# Tuning a nanobody against a glycosyl transferase

Target, an Actinomycetes glycosyl transferase: MATDSVVNVCFHGVGTPQRELEPGEDVYWVDVDRFRRILDEVATWPSVRISFDDGNASDVEIGLPELAERGLTADFFVVAGRLDKPGSLGVDHVHELRDRGMEIGTHGMWHRSWRGLDEAESHDELVAARDRLTEVVGHVVDSAALPLGQYDRTVLGALRRNGYRRVYSSDRRTARRGSWLQPRYSVRRHDTAEGLRAEILSAPPLTRRVRATAVGVVKRWR

Starting nanobody, numbered sequentially: QVQLQESGGGLVQAGGSLRLSCAASGITISRLIQAWYRQTPGKQRERIAIIFGGGITSYVDSVKGRFTISRDDAKNTMYLQMNSLIPEDTAVYYCNLLKRHRDGAEEFWGRGTQVTVSS

The site spans two target helices, bearing Asp40 to Thr44 and Glu69 to Arg70, plus a loop and strand running from Trp45 to Arg49, with Arg177 nearby. The binder's CDR2 faces the helices, and its CDR3 reaches along the strand.

Every structure and change in binding here is computed, not measured. Each step mutates the working design, the best binder so far, and is compared with it.

## Step 1: Ile56 to His, Arg100 to Leu, Asp103 to Ile

Binder Ile56 rests against target Glu69. Binder Arg100 hydrogen-bonds to the backbone of target Ala43 and Trp45, while binder Asp103 pairs with target Arg49 and bonds through its backbone to Arg177. Would these three swaps be an upgrade?

Prediction: No, a large downgrade. No reliable complex emerges. Losing two polar anchors may be responsible, but the mutations cannot be separated.

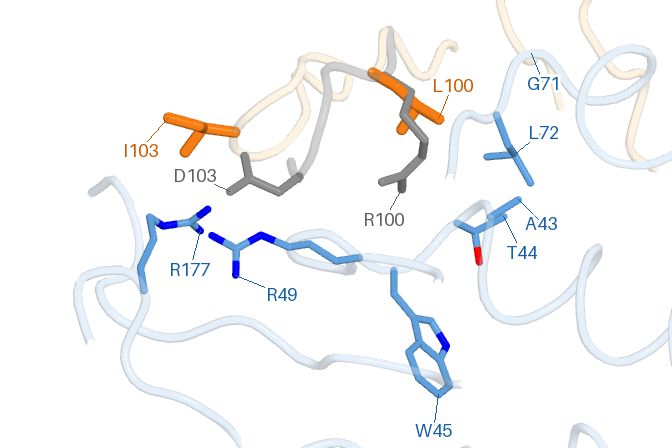
Asp103 to Ile and Arg100 to Leu overlaid on the earlier pose near target Ala43, Trp45 and Arg49, with old side chains gray, new ones orange and target residues blue. Throughout, dashed lines are the polar contacts of just the one model drawn; some don't hold up in repeat predictions, and the text doesn't count them.

## Step 2: Ile33 to Asp

Binder Ile33, in CDR1, grazes target Ala43. Does aspartate strengthen, weaken or preserve binding?

Prediction: It weakens it greatly, leaving the pose uncertain. A charge may be costly to bury beside alanine's methyl group.

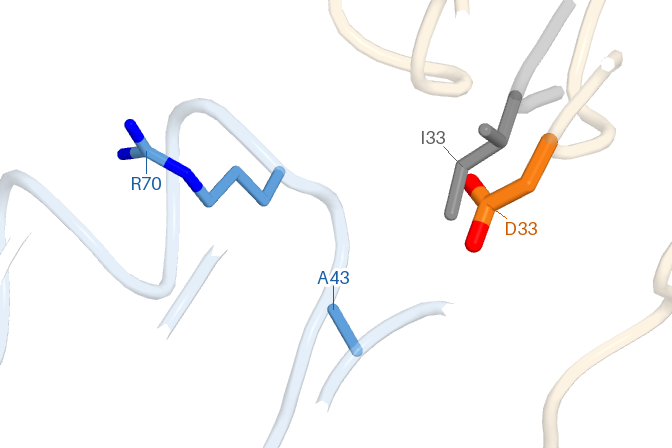
Ile33 to Asp, with target Ala43 and Arg70.

## Step 3: Ile33 to Glu, Ile50 to Val, Asp103 to Pro

Binder Ile33 and Ile50 lie by target Ala43 and Thr44, and binder Asp103 pairs with target Arg49. With these mutations, is the complex more or less stable?

Prediction: Much less stable, with no dependable pose. Another acid at 33 is a suspect, though it is not tested alone.

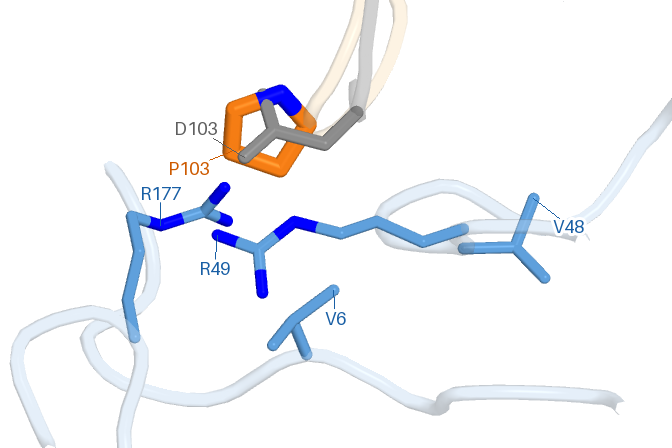
Asp103 to Pro overlaid on the earlier pose, with target Val6, Val48, Arg49 and Arg177.

## Step 4: Asp103 to Pro

Alone, this mutation removes the binder's salt bridge to target Arg49. Does the variant retain less affinity?

Prediction: No, it holds more, and becomes the working design. Proline nestles against target Val6, Val48, Arg49 and Arg177 and gains a backbone hydrogen bond with Val48. Its ring probably sets the loop against the strand. Step 3's loss therefore points to the other two mutations.

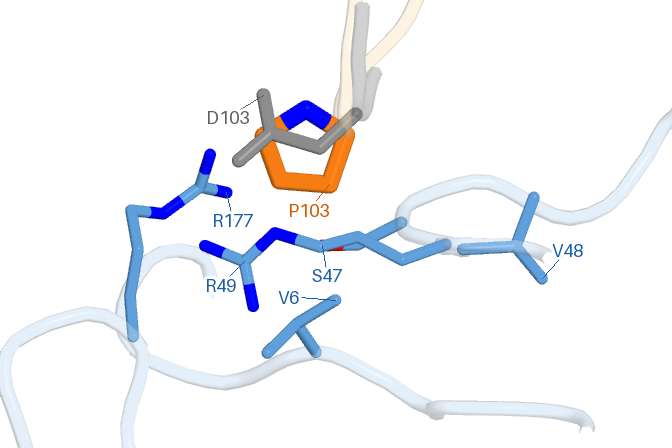
Asp103 to Pro, with target Val6, Val48, Arg49 and Arg177.

## Step 5: Phe52 to Glu, Ser58 to Phe, Pro103 to Leu

Binder Phe52 covers target Asp40, Ala43 and Arg70, binder Ser58 skims target Asp40, and binder Pro103 bonds to target Val48. True or false: these mutations weaken binding.

Prediction: True, severely, and no trustworthy pose remains. An acid near target Asp40 could be repelled, but any of the three may contribute.

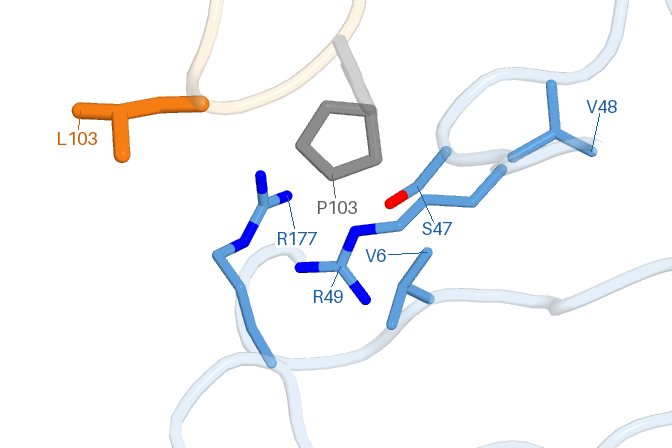
Pro103 to Leu overlaid on the earlier pose, with target Val6, Val48 and Arg49.

## Step 6: Gly53 to Val, Pro103 to Tyr

Binder Gly53 brushes target Glu69, while binder Pro103 sits against the target strand. Where does this variant land?

Prediction: Below the working design. Valine adds no contact. Tyrosine leans on target Arg49 and bonds through its backbone to Arg177, but the Val48 bond disappears. Binder Arg47 also nears the like-charged target Arg197. Either shift could hurt.

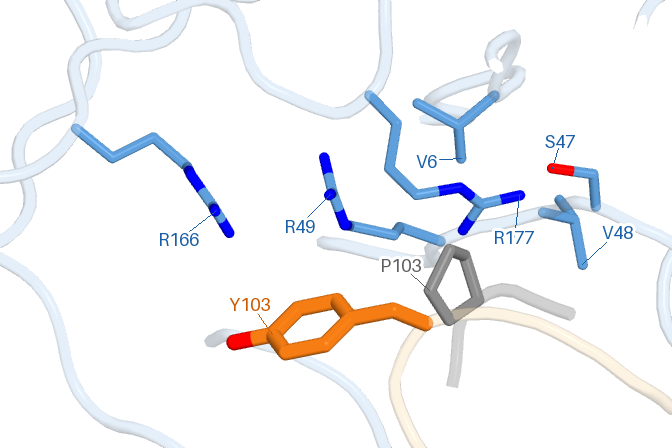
Pro103 to Tyr, with target Val48, Arg49 and Arg177.

## Step 7: Pro103 to Leu

Suppose only binder Pro103, with its bond to target Val48, becomes leucine. Is that an upgrade?

Prediction: No, a steep downgrade, with no settled pose. Hydrophobicity alone evidently does not suffice here, and this mutation could account for step 5.

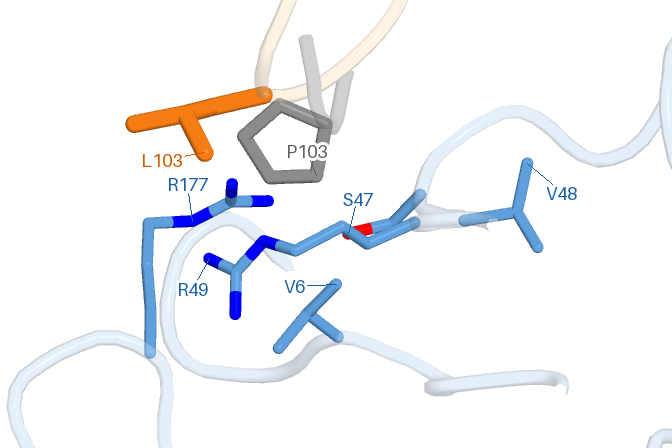
Pro103 to Leu, with target Val6, Val48, Arg49 and Arg177.

## Step 8: Gly104 to Leu

Binder Gly104 has only glancing contact with target Pro46, Ser47 and Arg177. What is your estimate for leucine: stronger, weaker or unchanged?

Prediction: Stronger, so Leu104 is kept. It lies against target Ser47, probably covering surface that glycine leaves bare. The gain comes despite binder Arg47 approaching target Arg197.

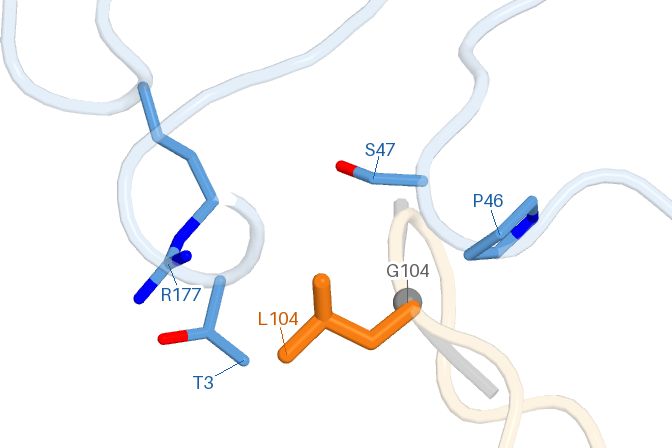
Gly104 to Leu, with target Pro46, Ser47 and Arg177.

## Step 9: Arg100 to Ser

Binder Arg100 reaches the backbone of target Ala43 and Trp45. With serine, is the complex more or less stable?

Prediction: Far less stable, and the pose is unresolved. Arginine can donate hydrogen bonds to several carbonyls at a helix's end, which serine is probably too short to reach.

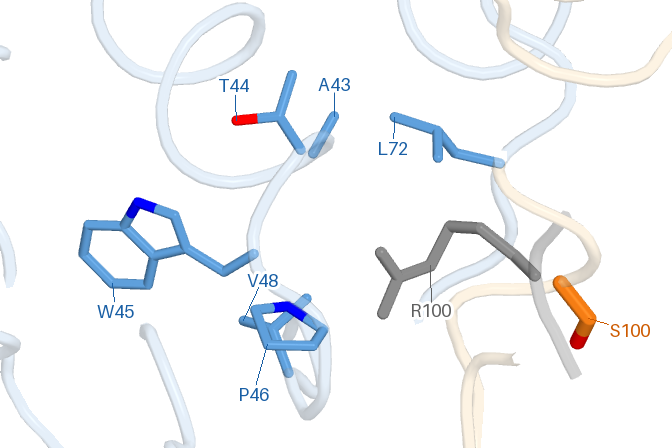
Arg100 to Ser, with target Ala43, Thr44 and Trp45.

## Step 10: Gly53 to Ala, Ile56 to Leu

Binder Gly53 now grazes target Arg70, and binder Ile56 rests on target Glu69. Does this variant retain less affinity?

Prediction: No, about the same, and neither mutation is kept. Alanine finds no steady partner, leucine shifts to target Arg70, and binder Gly54 loses its backbone bond to target Glu69. The Arg197 repulsion also goes, so gains and losses may cancel.

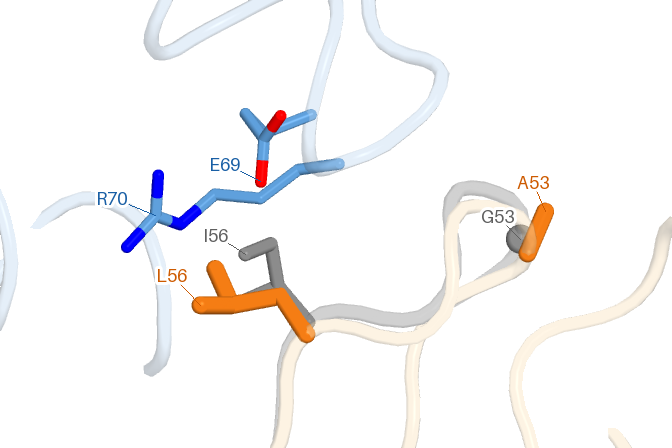
Ile56 to Leu and Gly53 to Ala, with target Glu69 and Arg70.

## Step 11: Ile33 to Tyr, Leu98 to Val, Arg100 to Lys

Binder Ile33 borders target Ala43, binder Leu98 touches target Thr44, and binder Arg100 holds the target backbone alongside. True or false: these mutations weaken binding.

Prediction: True, by a wide margin, with no credible pose. Lysine keeps the charge but lacks arginine's broad bonding group, and tyrosine may crowd the helix. Neither explanation is isolated.

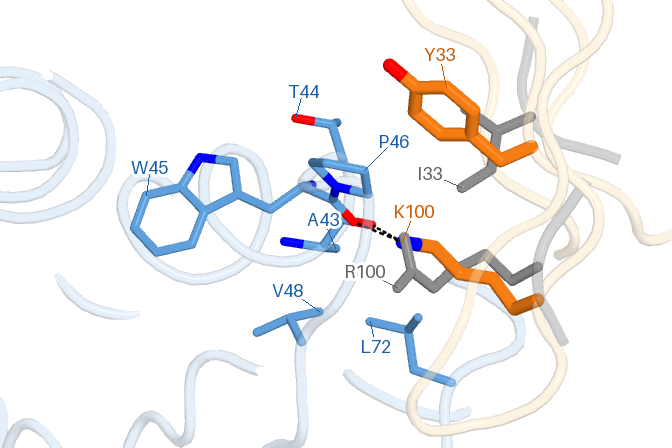
Arg100 to Lys and Ile33 to Tyr, with target Ala43, Thr44 and Trp45.

## Step 12: Ile56 to Leu, Pro103 to Glu

Binder Ile56 contacts target Glu69. Binder Pro103 touches target Val6 and Arg177 and bonds to Val48. Where does this pair land?

Prediction: Above the working design, and both carry forward. Glutamate keeps the Val48 bond and forms salt bridges with target Arg49 and Arg177, plausibly because it reaches farther than aspartate. Leucine spans target Glu69 and Arg70, so credit cannot be assigned to one mutation.

Elsewhere, binder Asp61 pairs with target Arg37, while binder Arg47, Gly54 and Arg102 lose bonds to target Thr44, Glu69 and Asp75, respectively.

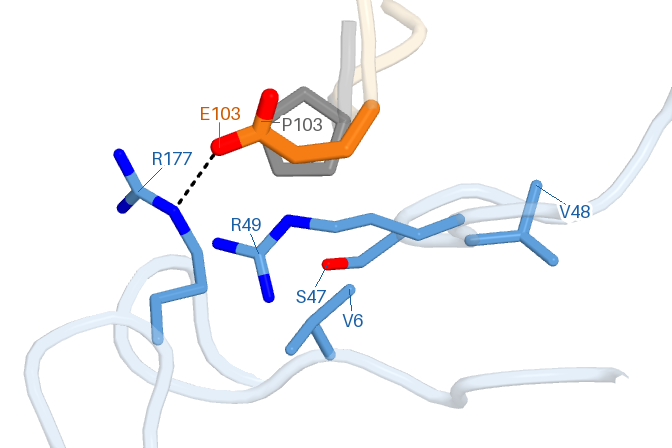
Pro103 to Glu, with target Val48, Arg49 and Arg177.

## Step 13: Gly54 to Ser, Leu98 to Val, Arg102 to Gly

Binder Gly54 now lacks a steady partner, binder Leu98 meets target Thr44, and binder Arg102 skims target Val48. Would these swaps be an upgrade?

Prediction: Yes, and all three are kept. Serine hydrogen-bonds to both the side chain and backbone of target Glu69, a plausible but unisolated source of the gain. Valine still touches Thr44, glycine makes no lasting contact, and binder Ile33 settles onto target Ala43.

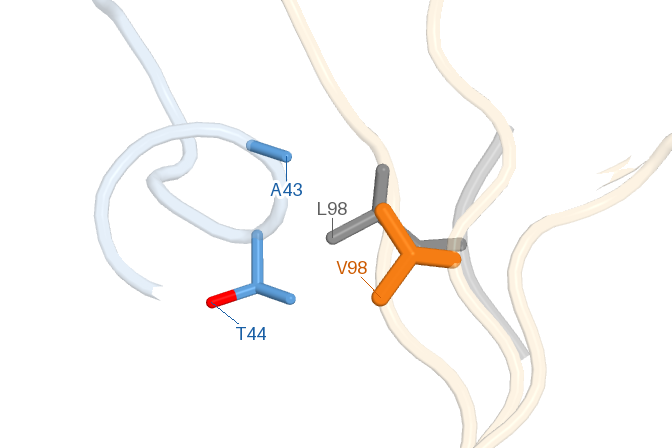
Leu98 to Val, with target Ala43 and Thr44.

## Step 14: Ile33 to Leu, Arg100 to Ser

Binder Ile33 sits on target Ala43, beside the backbone held by binder Arg100. Does this pair strengthen, weaken or preserve binding?

Prediction: It weakens it sharply. Leucine touches target Ala43 and Thr44, but serine holds nothing steadily, and binder Val98 and Leu104 slip off target Thr44 and Ser47. As in step 9, losing arginine is the likely cause.

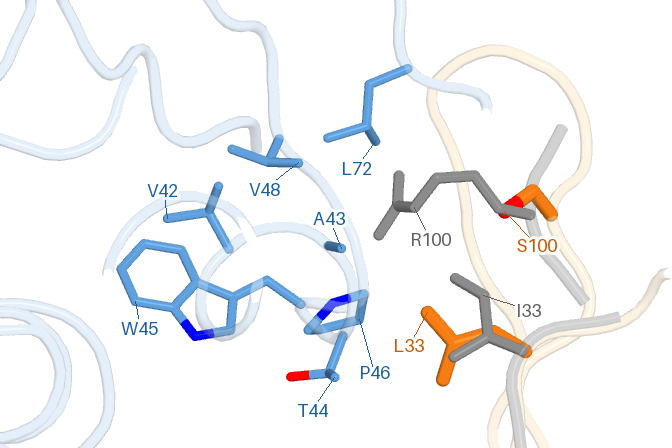
Arg100 to Ser and Ile33 to Leu, with target Ala43, Thr44 and Trp45.

## Step 15: Ile50 to Lys, Ser54 to Tyr, Ala105 to Phe

Binder Ile50 brushes target Asp40 and Thr44, binder Ser54 grips target Glu69, and binder Ala105 shares a backbone bond with target Pro46. Is the mutated complex more or less stable?

Prediction: Much less stable, with no convincing pose. Larger side chains may crowd the interface, but no contacts identify a culprit.

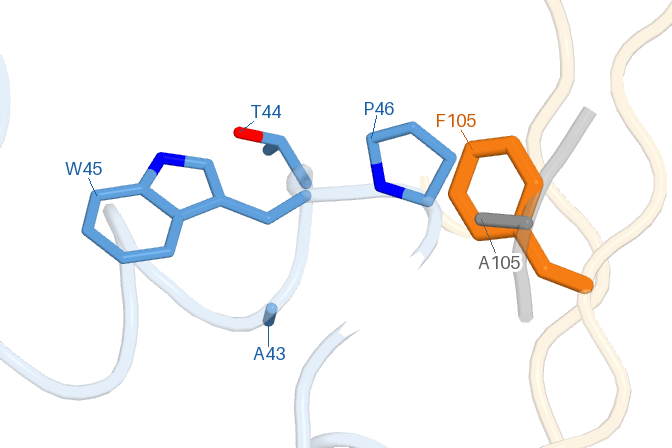
Ala105 to Phe, with target Thr44, Trp45 and Pro46.

## What this target wants

The best design comes from step 13 and is predicted to bind far better than the start. It carries Ser54, Leu56, Val98, Gly102, Glu103 and Leu104.

Final sequence: QVQLQESGGGLVQAGGSLRLSCAASGITISRLIQAWYRQTPGKQRERIAIIFGSGLTSYVDSVKGRFTISRDDAKNTMYLQMNSLIPEDTAVYYCNLVKRHGELAEEFWGRGTQVTVSS

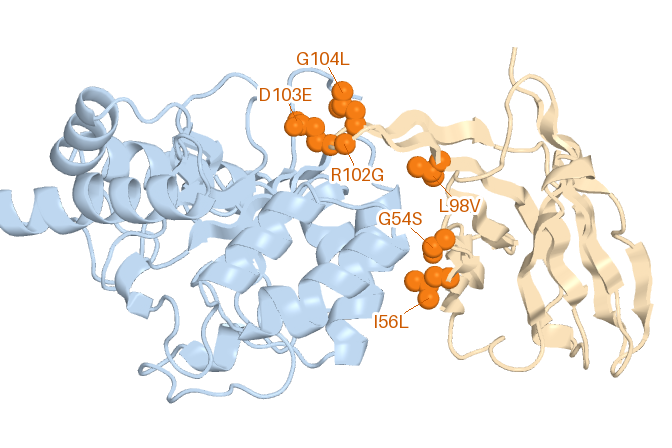
The final complex, with the target pale blue, the binder pale orange and mutated side chains as orange spheres.

Along the target's loop and strand, the predictions favor binder Arg100 for the backbone of Ala43 and Trp45, and backbone bonds from binder positions 103 and 105 to Val48 and Pro46. Position 103 suits proline or, as in the best design, a glutamate bridging target Arg49 and Arg177. Leucine at 104 covers target Ser47.

On the helices, they favor nonpolar binder residues (Ile33, Phe52, Leu56 and Val98) over target Ala43, Thr44 and Arg70, and a small hydrogen-bond donor at 54 facing target Glu69. Binder Arg47, Ser58 and Asp61 add polar contacts with target Asp40 and Arg37.

They argue against replacing binder Arg100, placing an acid at 33 or using leucine at 103. Other bulky hydrophobic residues at 103 also fare poorly, though they are tried only in combination.